Engineer: The target is the molybdopterin synthase sulfur carrier subunit from Gemmatimonadota, and these are the two sequences.
Target: MLTSRLESAAIHVQLFARYADLLGAGSVELPAEGVATVGDVLARIRALPGGSDIGSGALVAVNLRQARPDQPVSPGDEVAVLPPLAGG
Starting antibody, heavy and light variable domains: VH: QVQLVESGGGVVQPGRSLRLSCAASGFTFSTSDMHWVRQTPDRGLEWVAIIYYKGNIVFYADSVKGRFTISRDNYKNTLYLQMNSLRAEDTAVYFCAREEVLERGISQILYWGQGTLVTVSS VL: DIQMTQSPSTLSASVGDRVTITCRASQSVSSNVAWYQQKPGKAPKLLIYKASSLHTGVPSRFSGSGSGTEFTLTISGLQPDDFVTYYCLQSYSLITFGQGTKVEIK

Folding the sequences together gives this model.
């Protein structure tokens, strides 16, 4: 990998509730390469082990604000992936 | 026992603002995901907004996005709904509602307040 | 935006009848459907969650079924207190209620 893992060349994704259980982690970091939008983030998450069960209804916030699938994401952004009912 | 008490409803003209409050007791408010749901006789129940306790992340129904703001004060155990640019179609009884975990990984809106009436009329 | 279409809007029945209320989702919502009962002047009460799971304390004459786009609430042996309004809810993508079904005495 040509980019440093300690730099803001990654997108930090927090997984909520059942989604954290499915992936076995409360957060993941995605390489920024090939990830331009919220939709790209979801596609990468769904491709991880356990991620295929995260359905198309998952909600996404970028920097704590509701985001659409076509919204751009950048390295350093905080992305949260949540079910509508998270059980908190 | 879980108790949710809404207040702040009233009669206002279109274009004005109101702030609703929901006083919570009988559970740990600071770790609960909270909702607003409204109801009219002709349209029934309509979900309005959620605030997740983690990060205070919020989501809105399209009908209120950009006009309403859900927020919470965990010190006061109070949920809020700031309603700006009110329209006649916002006339409804507004309920504060709390999720509860029913099974591992499964939750549902379970506890509701009594509701507070908002009337938007010229 | 997922719409939940509830049918019928009004249902006339007698005590002891078996009735079925249907909700159709505009797209698949998996099993993320709940059913609520609402008596006049009261907040909604949860009956069924996860399409078919009976909530604690709800009488066994209530049952739910379905997945994907079609869901039913069945009440077997209607009681006097059951002549009230019922709503379905989907929670797959945001949260949407059906428009409600009022069950009336014939």
């Amino acid at each position: 990998m040509l980019t440093s893992r300690l730099e803001s060349a990654a997108i930090h994704v927090q997984l909520f509730a059942r989604y954290a259980d499915l992936l076995g982690a409360g957060s993941v970091e995605l390489p920024a390469e090939g990830v331009a939008t919220v939709g790209d983030v979801l596609a990468r998450i769904r491709a991880l082990p356990g991620g295929s069960d995260i359905g198309s209804g998952a909600l996404v916030a970028v920097n704590l604000r509701q985001a659409r699938p076509d919204q751009p994401v950048s390295p350093g952004d905080e992305v949260a992936v949540l079910p509508p009912l998270a059980g908190g | 026992q879980v108790q949710l008490v809404e207040s702040g409803g009233g009669v206002v003209q279109p274009g004005r603002s109101l702030r609703l409050s929901c006083a919570a007791s009988g559970f740990t408010f600071s770790t609960s995901d909270m909702h607003w749901v409204r109801q009219t006789p002709d349209r029934g129940l309509e979900w309005v907004a959620i605030i997740y306790y983690k990060g205070n992340i919020v989501f809105y129904a399209d009908s209120v996005k950009g006009r309403f703001t859900i927020s919470r004060d965990n010190y006061k155990n109070t949920l809020y709904l700031q309603m700006n640019s009110l329209r006649a179609e916002d006339t409804a009884v507004y309920f504060c509602a709390r999720e509860e975990v029913l099974e591992r990984g499964i939750s549902q809106i379970l506890y509701w307040g009594q509701g507070t009436l908002v009337t938007v009329s010229s | 935006d997922i719409q939940m279409t509830q049918s019928p809007s009004t249902l006339s029945a007698s005590v002891g009848d078996r009735v079925t209320i249907t909700c159709r989702a505009s797209q698949s919502v998996s099993s993320n459907v709940a059913w609520y009962q609402q008596k006049p002047g009261k907040a909604p009460k949860l009956l069924i969650y996860k399409a078919s799971s009976l909530h604690t304390g709800v009488p066994s004459r209530f049952s739910g079924s379905g997945s994907g786009t079609e869901f039913t609430l069945t009440i077997s042996g209607l009681q006097p207190d059951d002549f009230v309004t019922y709503y379905c809810l989907q929670s797959y993508s945001l949260i949407t209620f059906g428009q409600g079904t009022k069950v009336e005495i014939k």
Structures and outcomes alike are computed, not measured: each effect comes from setting the interface scores of a structure prediction model side by side.

Engineer: Take light Ser91→Gly first, numbering straight along each chain. What does the serine do, and which way does the swap move predicted binding?

Analyst: Light Ser91 sits in CDR-L3, where it rests against target Leu85. With glycine there, predicted binding deteriorates by a wide margin, so the starting design remains the current lead. The model no longer settles on a trustworthy placement, which leaves no new contacts to read. A likely reason is that glycine has no side chain to offer Leu85.

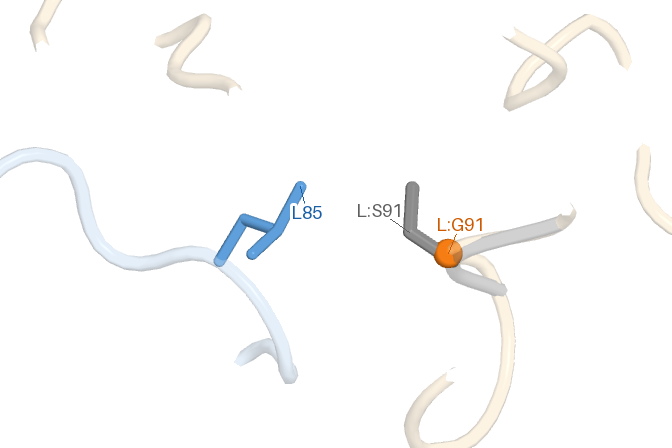
Light Ser91→Gly laid onto the earlier design's pose, with the old side chain in gray, the new one in orange and target Leu85 in blue. Each close-up shows one of several predicted models, with close polar atoms joined by dashes; some don't hold up in repeat predictions, and the text doesn't count them.

Engineer: Next is heavy Val58→Glu, in CDR-H2. Is this mutant predicted to be a poorer binder than the current lead?

Analyst: The valine has little to do at the interface; it only comes near target Gln66. No, the mutant is predicted to be a better binder, and it becomes the current lead. The glutamate also stays at the fringe of Gln66, so the contacts don't explain the gain. Perhaps a charged side chain simply suits a sparsely covered edge better than a greasy one.

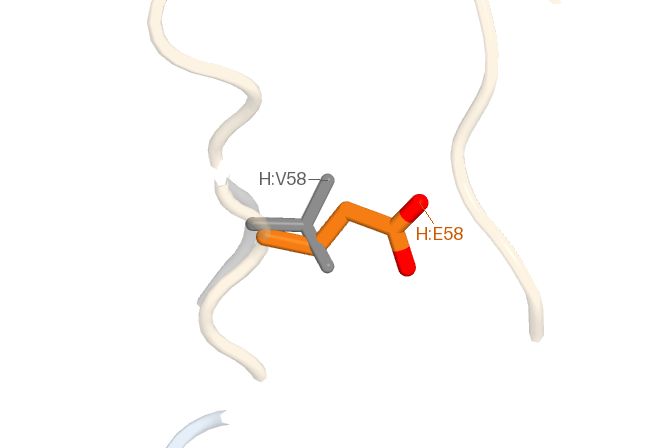
Close-up of heavy Val58→Glu, where no target residue is close enough to be drawn.

Engineer: Staying in CDR-H2, the swap is heavy Ile57→Trp. What happens to predicted affinity?

Analyst: Heavy Ile57 lies against target Phe16, Leu64 and Leu82, a thoroughly nonpolar patch. Predicted affinity falls sharply with tryptophan, and the current lead stays as it is. The predicted complex loses its confident arrangement, so the tryptophan's own contacts can't be trusted. Tryptophan is nonpolar enough for the patch, so the likelier problem is its size.

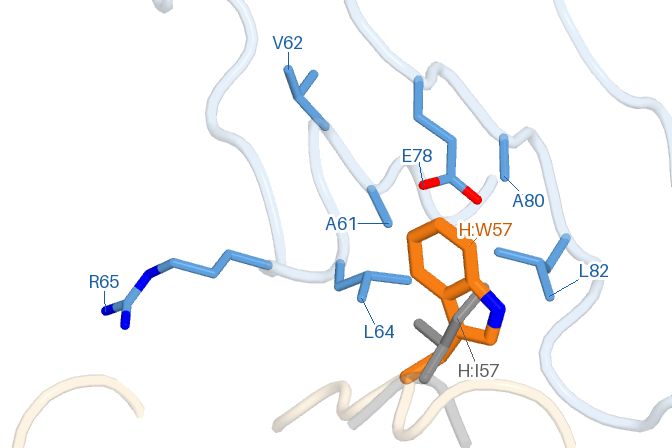
Close-up of heavy Ile57→Trp with target Ala61, Val62, Leu64, Arg65, Glu78, Ala80 and Leu82.

Engineer: Now heavy Tyr52→Leu, also in CDR-H2. Which direction does predicted binding take?

Analyst: Heavy Tyr52 does two jobs. Its side chain sits against target Leu82 and Ala86, and it also hydrogen-bonds to the backbone of target Pro83 and Pro84. Predicted binding goes down, and by a lot, so the mutant is set aside. Again no dependable placement emerges. Leucine could still offer a nonpolar surface, but it cannot form the side-chain hydrogen bonds, and that is probably what hurts.

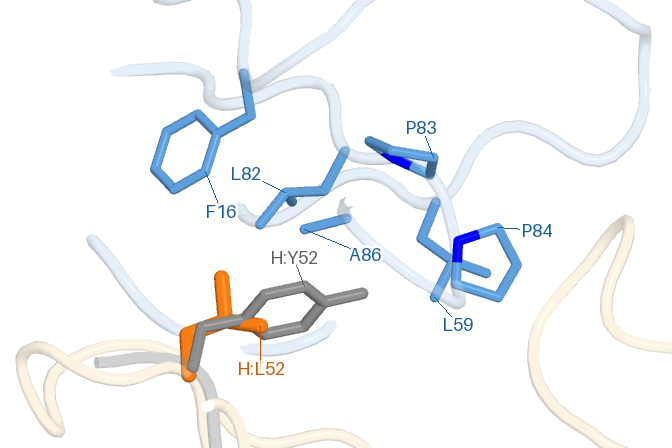
Heavy Tyr52→Leu laid onto the earlier design's pose, with target Phe16, Leu59, Leu82, Pro83, Pro84 and Ala86.

Engineer: Over to CDR-H3 and heavy Ser107→Ala. The serine is polar and the alanine isn't. Is the mutant predicted to bind more poorly than the current lead?

Analyst: What is at stake is a hydrogen bond from the serine side chain to the backbone of target Gly87. Even so, the mutant is not the poorer one: it is predicted to be a better binder and takes over as the current lead. The alanine now sits against target Leu85. Elsewhere, heavy Asp33 gains a side-chain hydrogen bond to the backbone of target Gly88 and rests against that residue, as does heavy Tyr53. A small nonpolar side chain plausibly suits Leu85 better than a hydroxyl does.

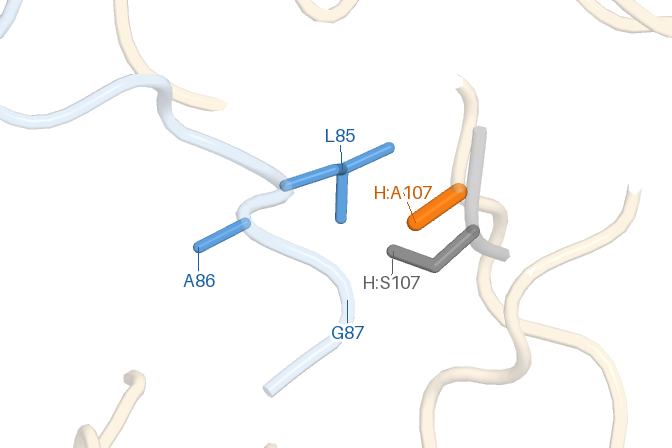
Close-up of heavy Ser107→Ala with target Leu85, Ala86 and Gly87.

Engineer: Then the same position again, starting from that alanine: heavy Ala107→Tyr. How does predicted affinity respond?

Analyst: The alanine's contact is the one with target Leu85. Predicted affinity drops heavily when tyrosine replaces it, so the alanine stays. The model gives no reliable position for the new side chain. Since serine and alanine, both small, are each modelled confidently here, tyrosine's bulk is the natural suspect.

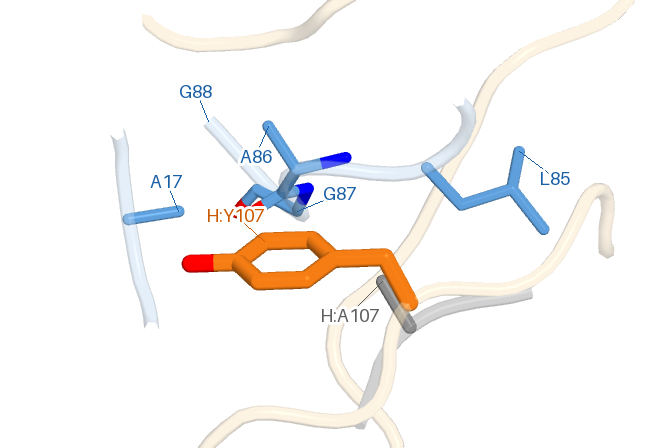
Heavy Ala107→Tyr laid onto the earlier design's pose, with target Ala17, Leu85, Ala86, Gly87 and Gly88.

Engineer: Here is one on the light chain, Ser30→Arg in CDR-L1. Which way does predicted binding go?

Analyst: Light Ser30 has no steady contact with the target, so there is nothing obvious to lose. Predicted binding nonetheless worsens greatly, and the current lead is unchanged. The interface is no longer modelled with confidence, and the earlier contacts don't account for the drop. Arginine's added bulk and positive charge may be unwelcome here, but that is only a guess.

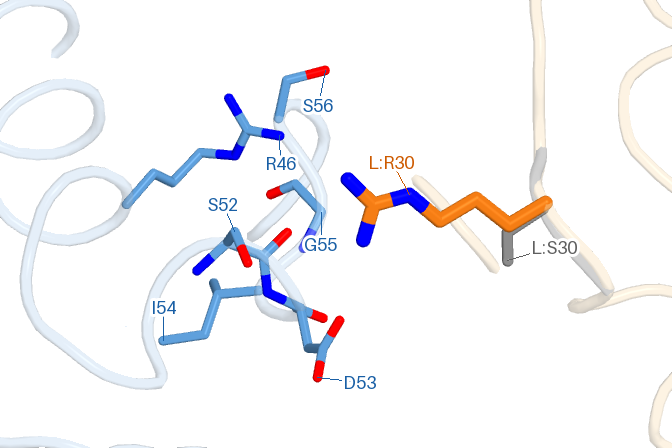
Light Ser30→Arg laid onto the earlier design's pose, with target Arg46, Ser52, Asp53, Ile54, Gly55 and Ser56.

Engineer: Back to CDR-H2 with heavy Tyr53→Thr. Is that predicted to be a poorer binder than the current lead?

Analyst: In the lead, heavy Tyr53 lies against target Gly88, near the end of the target chain. Yes, the mutant is predicted to be a poorer binder, by a clear but not extreme margin, and it is not kept. Threonine hardly reaches Gly88. Heavy Glu99 picks up a contact with target Gly87, which evidently doesn't make up the difference. The simplest inference is that threonine is too small to cover what the tyrosine covers.

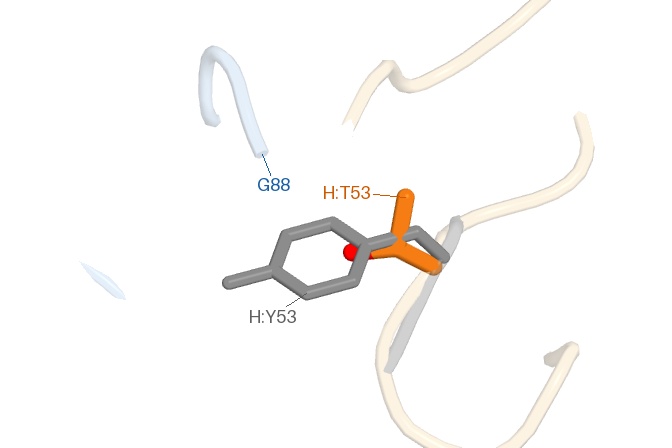
Close-up of heavy Tyr53→Thr with target Gly88.

Engineer: Heavy position 57 comes up again, this time as Ile57→Val, a much gentler change. What does predicted affinity do?

Analyst: In the current lead, the isoleucine sits against target Phe16, Ala61 and Leu64. Predicted affinity falls, and the fall is large despite the modest change, so isoleucine stays. Valine keeps Leu64 and meets target Leu82, but no longer rests against Phe16 or Ala61. It is one carbon shorter, which probably leaves the patch underfilled.

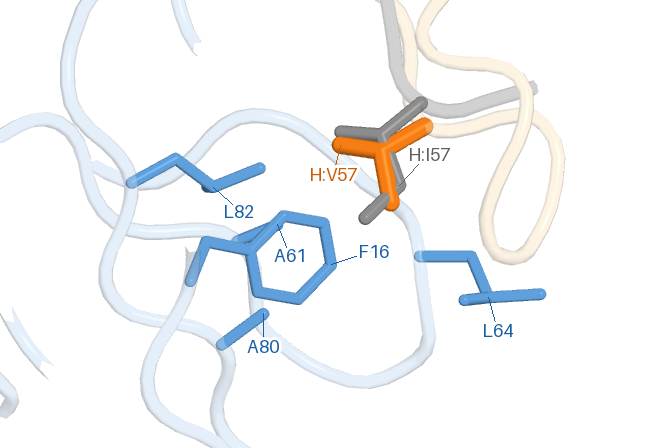
Close-up of heavy Ile57→Val with target Phe16, Ala61, Leu64, Ala80 and Leu82.

Engineer: Two residues earlier in the same loop is heavy Gly55→Leu. In which direction does predicted binding move?

Analyst: Glycine has no side chain, and heavy Gly55 only skirts target Leu64. Predicted binding improves with leucine, and this mutant becomes the current lead. The new side chain lies squarely against Leu64. Nonpolar against nonpolar is the likely benefit, filling a spot where the glycine offered almost nothing.

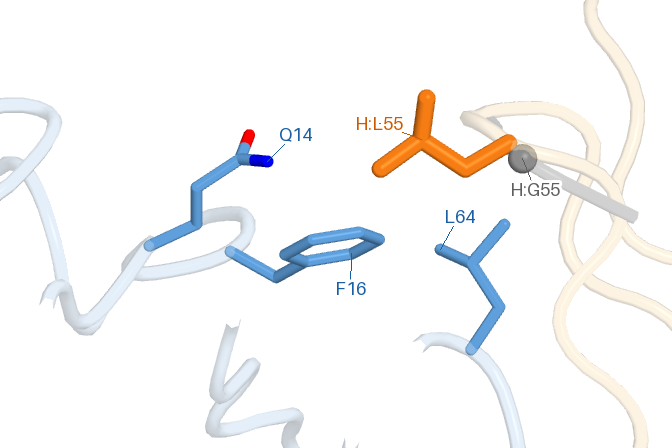
Close-up of heavy Gly55→Leu with target Gln14, Phe16 and Leu64.

Engineer: Light Ser93→Pro is next, in CDR-L3. Is the mutant predicted to be a poorer binder than the current lead?

Analyst: Light Ser93 rests against target Gly57, and its side chain hydrogen-bonds to that residue's backbone. Yes, it is predicted to be a much poorer binder, and the serine remains. Oddly, several contacts are gained. The proline meets target Gly57, Leu59 and Pro84 and forms a backbone-to-backbone hydrogen bond with target Leu85; heavy Leu55 reaches target Phe16; and light Tyr92 adds target Pro84 and a side-chain hydrogen bond to the backbone of Gly57. Against that, heavy Asp33 loses all its contacts with target Gly88, including its hydrogen bonds. Proline can't replace the serine's side-chain hydrogen bond, which may matter, but the contacts don't fully explain so large a drop.

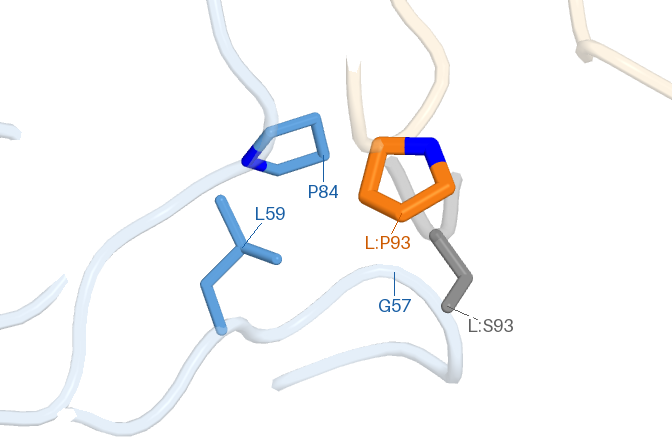
Close-up of light Ser93→Pro with target Gly57, Leu59 and Pro84.

Engineer: Consider heavy Phe59→Ile, at the far end of CDR-H2. What change in predicted affinity results?

Analyst: Heavy Phe59 is a broad contact, touching target Leu59, Val60, Ala61, Gln66 and Leu82. Predicted affinity falls plainly, though not drastically, and the phenylalanine is retained. Isoleucine holds on to Leu59 and Gln66 only, and heavy Lys65 no longer rests against Gln66. The smaller side chain probably can't span the same nonpolar surface.

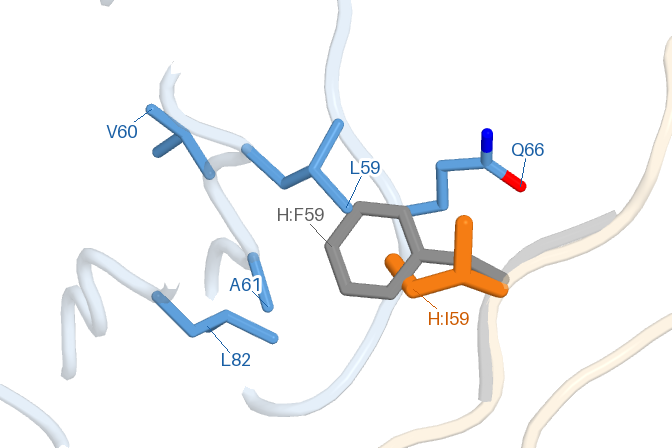
Close-up of heavy Phe59→Ile with target Leu59, Val60, Ala61, Gln66 and Leu82.

Engineer: And a smaller residue still at that position, heavy Phe59→Val? Which way does predicted binding shift?

Analyst: The same five contacts are at stake. Predicted binding deteriorates severely, so phenylalanine stays here too. Valine also keeps just target Leu59 and Gln66, but the neighbors suffer more: heavy Ile57 loses target Leu82, and heavy Tyr60 loses its backbone hydrogen bond to Gln66. Heavy Lys65 trades its packing against Gln66 for a hydrogen bond to it. Together with the isoleucine result, this suggests that size matters at this position.

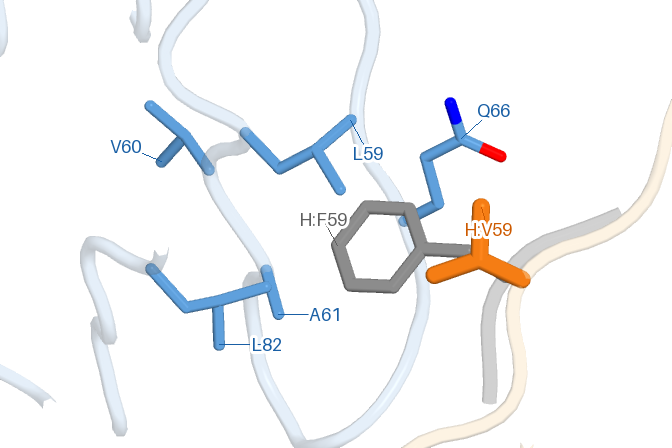
Close-up of heavy Phe59→Val with target Leu59, Val60, Ala61, Gln66 and Leu82.

Engineer: Heavy Thr31→Val, in CDR-H1: is it predicted to be a poorer binder than the current lead?

Analyst: Heavy Thr31 is a marginal residue that merely comes close to target Gly88. No, the mutant is predicted to be an equivalent binder, and the current lead keeps its threonine. Valine is just as marginal. With so little contact either way, the change from polar to nonpolar probably has little to act on.

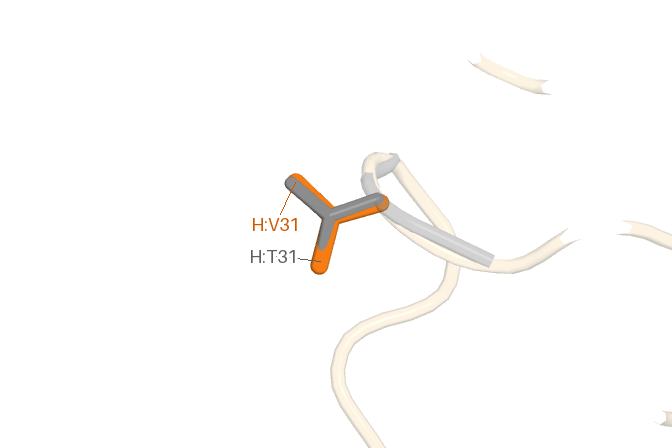
Close-up of heavy Thr31→Val, where no target residue is close enough to be drawn.

Engineer: Then light Tyr92→Glu, in CDR-L3. How does predicted affinity change?

Analyst: Light Tyr92 looks busy. It sits against target Gly55 and Gly57, and its side chain hydrogen-bonds both to the backbone of target Ser56 and to Ser56 itself. Yet predicted affinity holds steady, and the tyrosine is kept. Glutamate makes only loose approaches to target Gly55, Ser56, Gly57, Ala58 and Pro84, and heavy Ile57 loses target Leu82. On contacts alone one would expect a loss, so they don't explain this result.

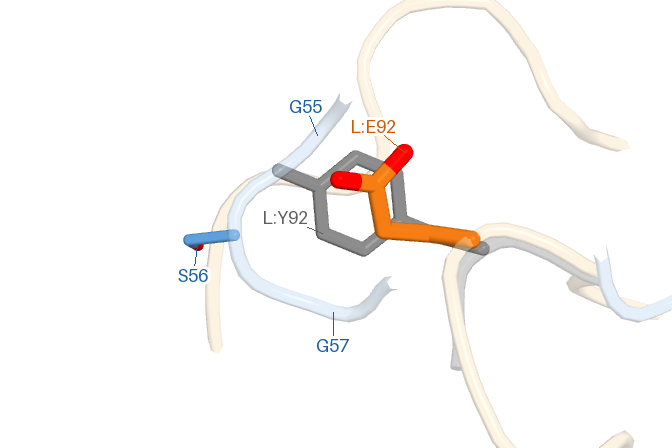
Close-up of light Tyr92→Glu with target Gly55, Ser56 and Gly57.

Engineer: So which design stands at the end?

Analyst: The one carrying heavy Val58→Glu, Ser107→Ala and Gly55→Leu, with the light chain unchanged. It is predicted to bind far better than the starting design, and its interface is modelled with confidence.
Final design: VH: QVQLVESGGGVVQPGRSLRLSCAASGFTFSTSDMHWVRQTPDRGLEWVAIIYYKLNIEFYADSVKGRFTISRDNYKNTLYLQMNSLRAEDTAVYFCAREEVLERGIAQILYWGQGTLVTVSS VL: DIQMTQSPSTLSASVGDRVTITCRASQSVSSNVAWYQQKPGKAPKLLIYKASSLHTGVPSRFSGSGSGTEFTLTISGLQPDDFVTYYCLQSYSLITFGQGTKVEIK

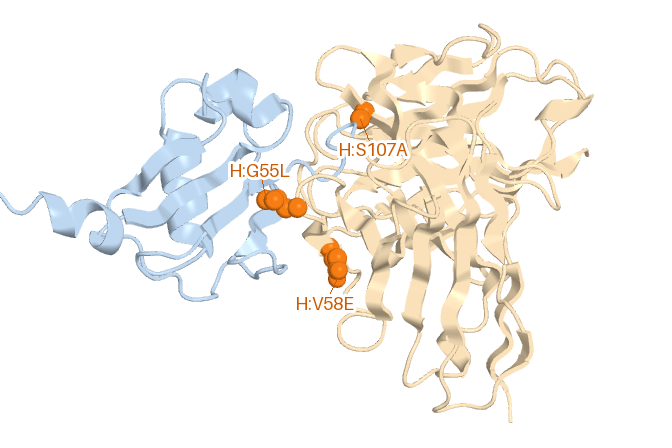
The whole final complex, target in pale blue and binder in pale orange, with the side chains that differ from the start as orange spheres.

Engineer: What does this target want from a binder?

Analyst: The predictions favor a CDR-H2 that fills the nonpolar patch of target Phe16, Leu59, Val60, Ala61, Leu64 and Leu82 closely. Heavy position 57 wants isoleucine, since both the larger tryptophan and the smaller valine are predicted to cost a great deal. Position 59 wants a large aromatic like phenylalanine, and position 55 gains from leucine over glycine.

Near the end of the target chain, heavy Tyr52 should keep both its ring and its hydrogen bonds, and heavy Tyr53 is favored over threonine. Heavy position 107 wants something small, with alanine ahead of serine and tyrosine strongly disfavored. Heavy Asp33 and Glu99 hydrogen-bond to the backbone there and look worth keeping, though neither was varied.

On the light chain, keep Ser91 and Ser93, and avoid arginine at position 30. Light Tyr92 seems replaceable despite its contacts, a reminder that a contact list is not a ranking of importance. Glutamate at heavy position 58 is favored for reasons the contacts don't show, while heavy position 31 appears indifferent to the one change tried. All of this is prediction; whether any of these designs really binds is unknown.